# Nanobody mutations at the surface of acetoacetate decarboxylase

The nanobody covers a surface of bacterial acetoacetate decarboxylase made mostly of loops, where leucine, isoleucine, proline and phenylalanine side chains lie among charged ones. Neighbouring strands complete the site.

Target sequence: MTRYDFSRAVSAFYEMPTELTRDLLPRDLQPLEAHHGSSIFAVTAFDFTESAVGPYQEIVLAIIVPPLIESGGDFPKSAFYPFLLGTSTPEARAHAIERWHLPHFMADIAVDFAESDGTVNVSVREGDKPILDYSVTEHQWEEVDHLYQCHMKDDAGQYKVDIHMRGQFCEHEEERGTLDIHDHPMCEKLDASEIAAFPFRELWMKQGHQLFEELETLS

Starting nanobody: QLQLVESGGGLVQAGGSLRLSCTASGFIQLMGWFRQGPGKEREFVASILWNSGTTYYADSVKGRFTISRDNAKNTLYLQMNSLKSEDTAVYYCATFVPYPRGEGGDVFEFYWGKGTRVTVSS

Backbone model:
């Protein structure tokens, strides 16, 4: 079990054409479609306050995939394939690659979280170069314990890890947030003109943690 | 609105066979069978990715049970052979619901059928 404490986790979910997910997913993974021909792009940022590699910030770019159901396992709320991560420290980057086989941008990034009047604005950059900006709005808060399933693939194999996310949580579908994708290597496989301008779902968790179960090798 | 209707349960002798069916009314991408035996927690039996046809099985049923689907009828099947007394359970059809729009709070969840009872007598 591996624990990561955060003050904020901010996610937004956007529809995009299924045909465009092929360059983002391994050949043997299929996306989960919201409806025929429409897949789900997810952006999540973390402000980790405590971990085995110290405090750091993280951005996760992912495609939602169907969950793998296992004998004796719990039922995950959702499953995803993170096609690219960025972190604010090289120690966190090395940890993500070596421990979890996560595909990673090989330079440090920074995440700025600006909260004002029930909105959190997330700005992600590499030095002075913007990567992406998005916003999420609050809704009714409640304590939750959600199970997610993360899929990974590299040259050595295919893996998954079950992740418990716990904390103060709000979630809604009022489509108030924004998304701005900039010309940056982290976004080179994304077509901003094909991704929905507004999220269909916004998630915000405060004062929480991730608890990663043991890494499972699938192939 | 998604609906799942199971059928095919019944009483069967050990070593016998049964075929379960589940008809879905809606868009589906991942379906499976789960079961709950007397005094036990619900456990995974088998699943299938609808588009690719890729199947997964619990170790306890591998080689004896076969999951399949009929895309045209939107119907999931479970062929159960070489039945044992420990296979006695209520069998549930389930699908993962990808509702990113509409109702708040409950999307990305499994939707369950009402179940069909299988009793294996010795």

Nothing here is measured in a lab: structures and outcomes alike come from a prediction model. Each step mutates the running best, initially the starting nanobody, and its mutations are carried forward only if it ranks better.

## P100M and F108I

What happens with methionine at binder position 100 and isoleucine at 108?

Result: The variant ranks worse. Pro100 only grazes target Glu173, whereas Phe108 rests against target Leu32, Ile40, Lys77 and Ser78. Losing that ring is a plausible cause, but the mutations come together and the new pose is uncertain.

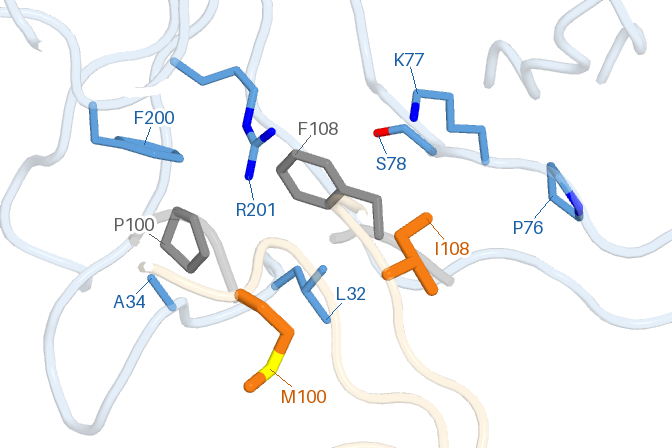
F108I and P100M near target Leu32, Lys77 and Ser78, with old side chains gray, new ones orange and target residues blue. Dashes in these pictures mark polar contacts in a single prediction; some don't hold up in repeat predictions, and the text doesn't count them.

## Y99W

Does a larger aromatic side chain at 99 matter?

Result: Predicted binding is about the same. Tyr99 brushes target Glu173 and Arg201, while tryptophan lies against target Phe13, Phe200 and Arg201. The added contact brings no evident benefit.

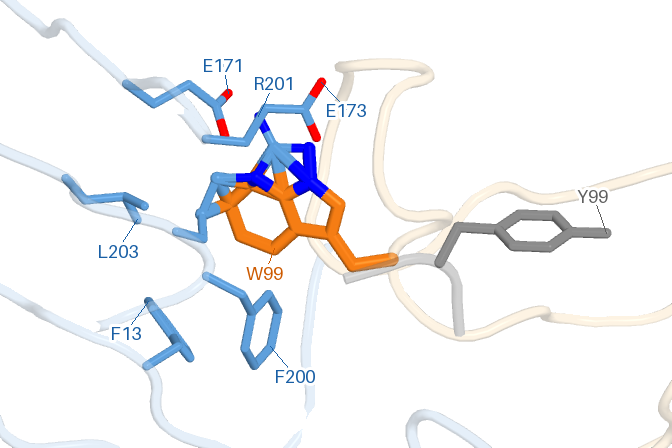
Y99W beside target Phe13, Phe200 and Arg201.

## L30F and F96D

How do phenylalanine at 30 and aspartate at 96 fare?

Result: Together they are expected to reduce affinity. Leu30 and Phe96 both meet target Pro67, and Phe96 also meets target Leu32. The variant cannot be placed reliably, though a charge probably suits this nonpolar patch poorly.

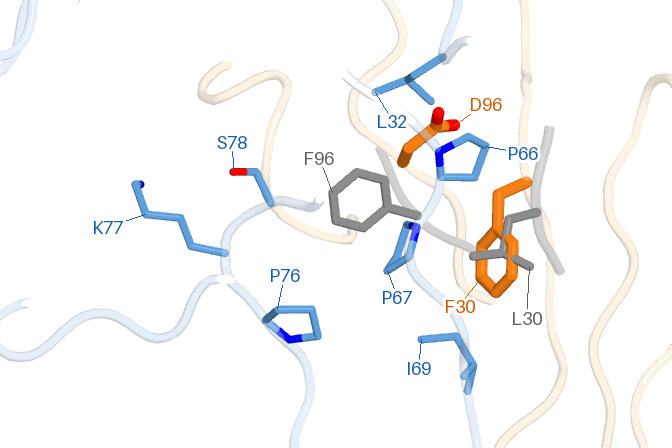
F96D and L30F near target Leu32 and Pro67.

## F27I and G104V

What about branched side chains at 27 and 104?

Result: This nanobody is predicted to bind more weakly. Phe27 lies along target Glu33, His35 and His36, and Gly104 skims target Glu173 and Arg201. With the new pose unresolved, either the lost ring or a less flexible loop could be responsible.

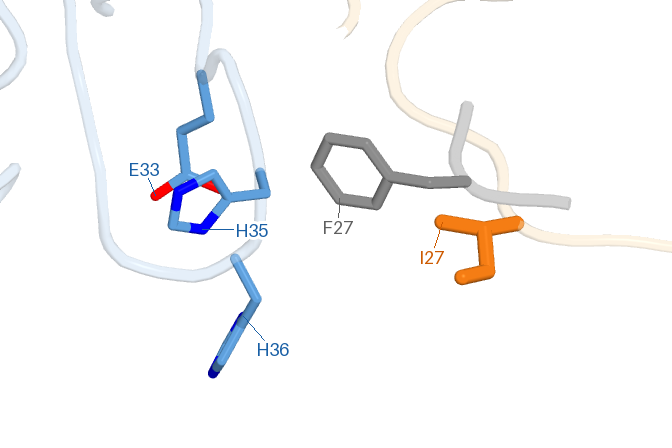
F27I beside target Glu33, His35 and His36.

## P100L

What does leucine do at position 100?

Result: The ranking hardly moves. Pro100 has little contact to lose, only a glancing one with target Glu173, although the leucine's placement is uncertain.

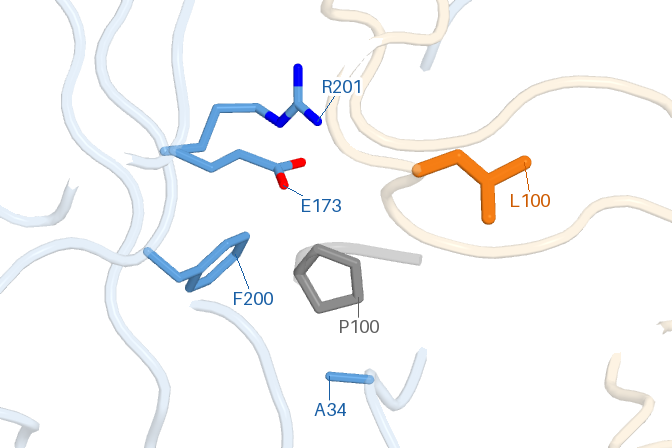
P100L, overlaid on the earlier pose, near target Glu173 and Phe200.

## Q29N and P100R

What follows from a shorter amide at 29 and arginine at 100?

Result: The pair is predicted to boost binding and enters the running best. Asn29 keeps glutamine's contact with target Leu32 and its hydrogen bond to the target Glu33 backbone, while Arg100 finds no consistent partner. Elsewhere, Phe27 reaches target Ala34, Leu49 reaches target Gln30, and Phe108 reaches target Phe13. The benefit may be indirect, and neither mutation can take sole credit.

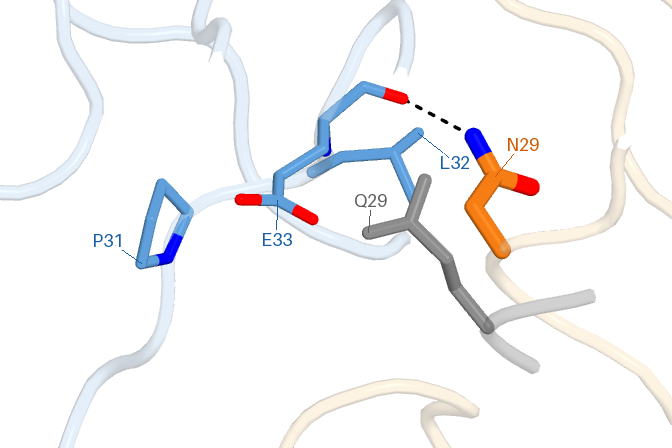
Q29N beside target Pro31, Leu32 and Glu33.

## L49Y

How does tyrosine compare with leucine at 49?

Result: It is predicted to diminish binding. Leu49 sits against target Gln30 and Pro66. Tyrosine may be too bulky there, but no dependable pose confirms this.

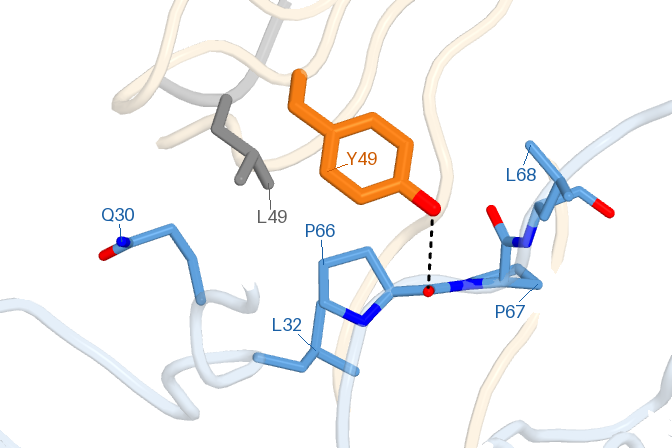
L49Y near target Gln30 and Pro66.

## N51L, V97G and V107G

What if position 51 becomes leucine and valines 97 and 107 become glycine?

Result: The combination ranks better and becomes the running best. Asn51 scarcely reaches target Glu33, whereas Leu51 nestles against target Gln30 and Pro31, its backbone hydrogen bonding to the former. Position 97 has no stable contact either way, and Gly107 gives up most of valine's contact with target Arg201.

The pose shifts: Ser52 gains a hydrogen bond to target Gln30, as does Tyr99 to target Glu173 and Arg201, while Leu30 leaves target Pro67 and Pro98 leaves target Leu32. The mutations' separate contributions are unknown.

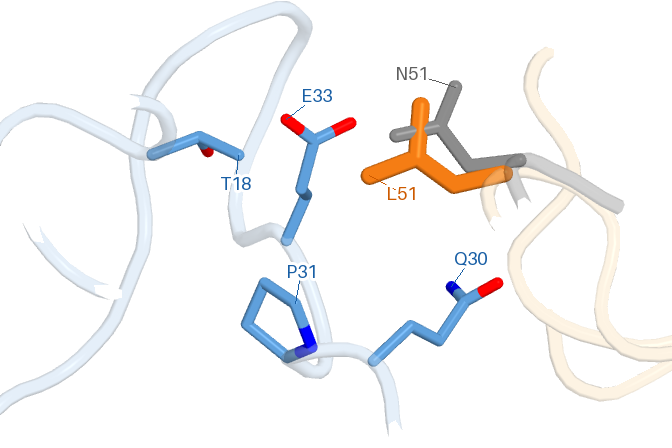
N51L near target Gln30 and Pro31, with the old binder overlaid on the new pose.

## G102N

Does adding a side chain at 102 make a difference?

Result: Expected affinity is essentially unchanged. Both residues hydrogen bond to target Glu173 through their backbone, which needs no side chain. Binder Arg101 loses a hydrogen bond to that glutamate's backbone, at no apparent cost.

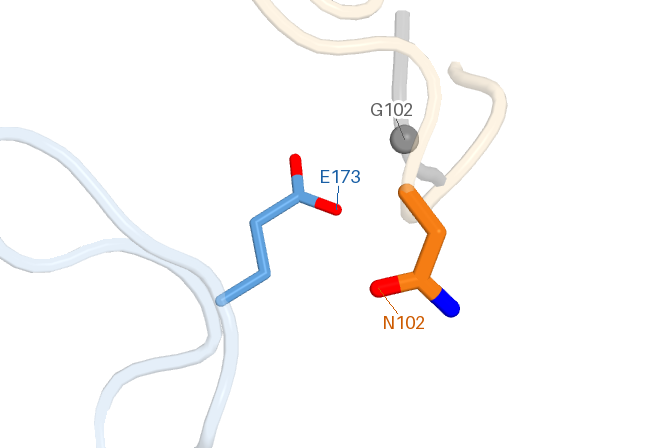
G102N beside target Glu173.

## N29I, L30G and G107H

What comes of isoleucine at 29, glycine at 30 and histidine at 107?

Result: The variant ranks far worse. Beforehand, Asn29 hydrogen bonds to target Gln30 and Glu33, Leu30 touches target Ile69, and Gly107 grazes target Arg201. Removing the amide and the leucine side chain could both hurt, but no reliable pose shows how.

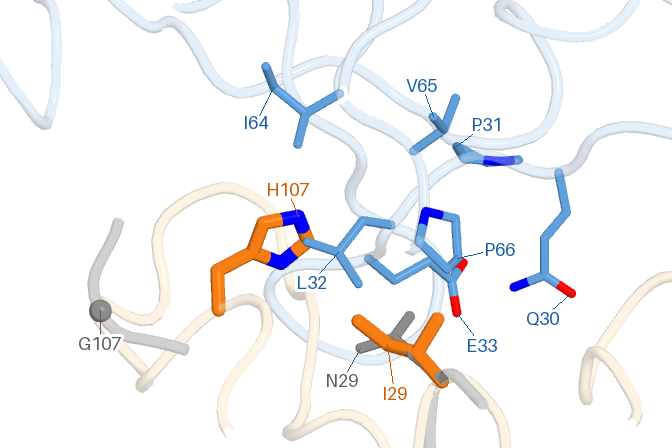
N29I and G107H, overlaid on the earlier pose, with target Gln30, Leu32 and Glu33.

## N29I and L49Y

And isoleucine at 29 with tyrosine at 49?

Result: This design is predicted to bind far more weakly. Its pose is unclear, but isoleucine cannot make Asn29's side-chain hydrogen bond to the target Glu33 backbone. That loss may compound the cost of replacing Leu49 against target Gln30 and Pro66.

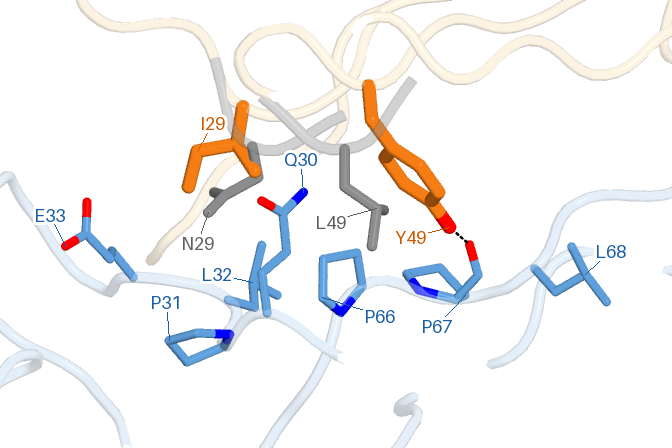
N29I and L49Y near target Gln30, Glu33 and Pro66.

## E109G

What is the effect of trimming Glu109 to glycine?

Result: The mutation is expected to enhance affinity greatly and joins the running best. Glu109 has no lasting target contact, whereas Gly109 forms a backbone-to-backbone hydrogen bond with target Lys77. As the pose shifts, Phe96 also meets that lysine, Leu30 regains target Pro67 and Pro98 regains target Leu32. Phe44 leaves target Ser71, and Leu51 loses its hydrogen bond to target Gln30. Glycine's small size and flexibility may let the loop settle closer.

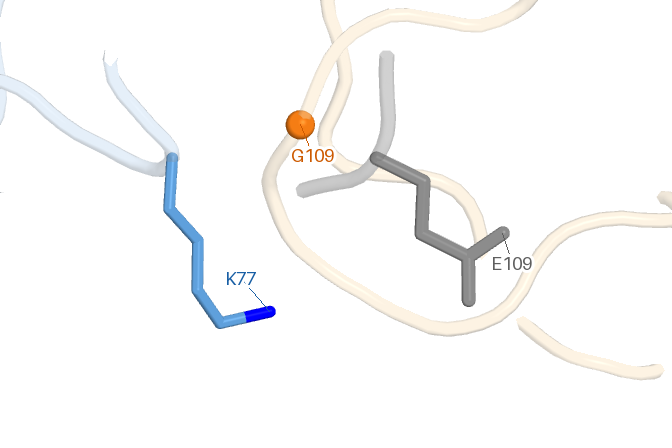
E109G beside target Lys77, with the old binder overlaid on the new pose.

## L30R

How does arginine fare at position 30?

Result: It is predicted to diminish binding sharply. Leu30 leans on target Pro67, a nonpolar partner that probably cannot compensate for burying a charge. The arginine's own placement is uncertain.

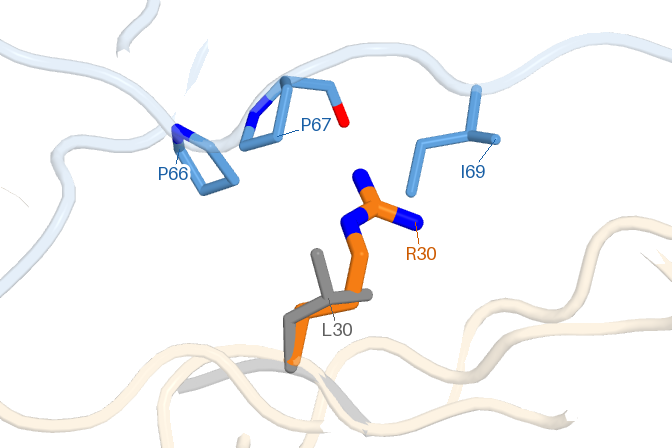
L30R, overlaid on the earlier pose, near target Pro67 and Ile69.

## F96Y

What does a hydroxyl on the ring at 96 change?

Result: The design ranks about the same. Tyrosine keeps the contacts with target Leu32, Pro67 and Lys77 and hydrogen bonds to the lysine's backbone. However, Gly109 loses its own bond there and Phe108 leaves target Ser78, so gains and losses may cancel.

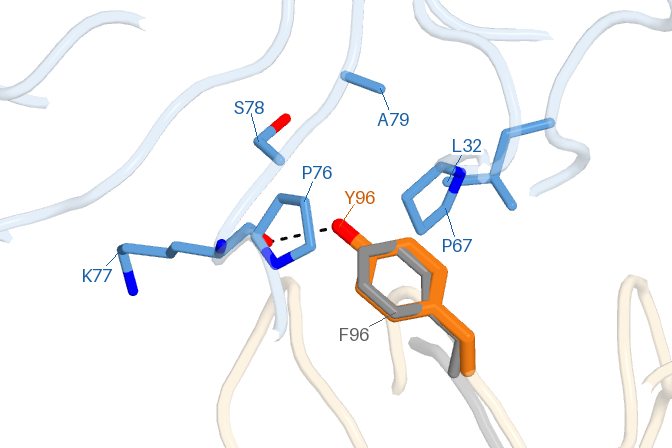
F96Y among target Leu32, Pro67 and Lys77.

## N29G, R101S and D106S

What happens with glycine at 29 and serines at 101 and 106?

Result: The set is expected to reduce affinity. Gly29 loses the hydrogen bond to target Glu33 and most contact with target Leu32. Ser101 still bonds to target Glu173, while Ser106 offers target Arg201 a hydrogen bond but no salt bridge. Phe108 exchanges target Leu32 and Phe200 for target Lys77. Any of these losses could contribute.

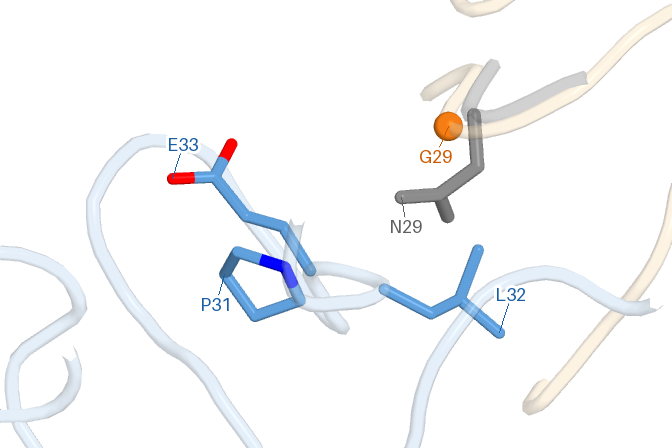
N29G beside target Leu32 and Glu33.

## Q29N, N51L, V97G, P100R, V107G and E109G together

The overall best carries these mutations and is predicted to bind far more tightly than the start, with a confidently modelled interface.

Final nanobody: QLQLVESGGGLVQAGGSLRLSCTASGFINLMGWFRQGPGKEREFVASILWLSGTTYYADSVKGRFTISRDNAKNTLYLQMNSLKSEDTAVYYCATFGPYRRGEGGDGFGFYWGKGTRVTVSS

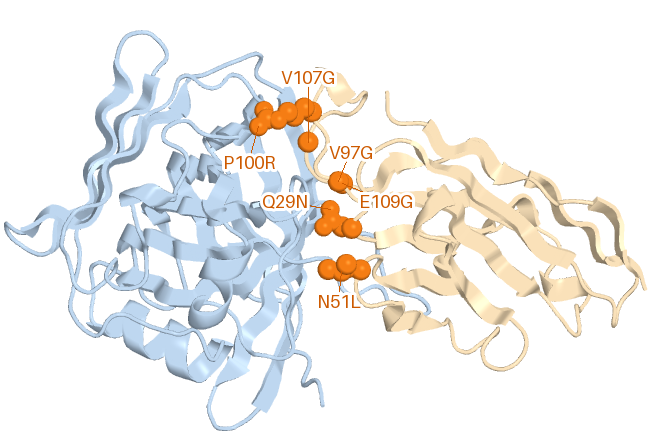
The final complex, with the target pale blue, the binder pale orange and side chains that differ from the start as orange spheres.

## What does this target want from a binder?

The predictions favor broad nonpolar contact. Binder Phe96, Pro98 and Phe108 gather around target Leu32, while Leu30 and Leu49 cover target Pro67 and Pro66. Binder Phe34, Phe44, Phe110 and Trp112, never varied here, cover the patch formed by target Ile69 and Phe75, and binder Phe27 lies against target His35 and His36.

They also favor glycine at 109, bonded to the target Lys77 backbone, and a side-chain amide at 29 for the target Glu33 backbone. In the final model, binder Arg100 pairs with target Glu15 and Glu175, and binder Asp106 with target Arg201, though no step isolates these salt bridges.

The predictions argue against arginine at 30 and tyrosine at 49. Less certainly, because other mutations accompany them, they disfavor removing the rings at 27, 96 and 108 or the amide at 29.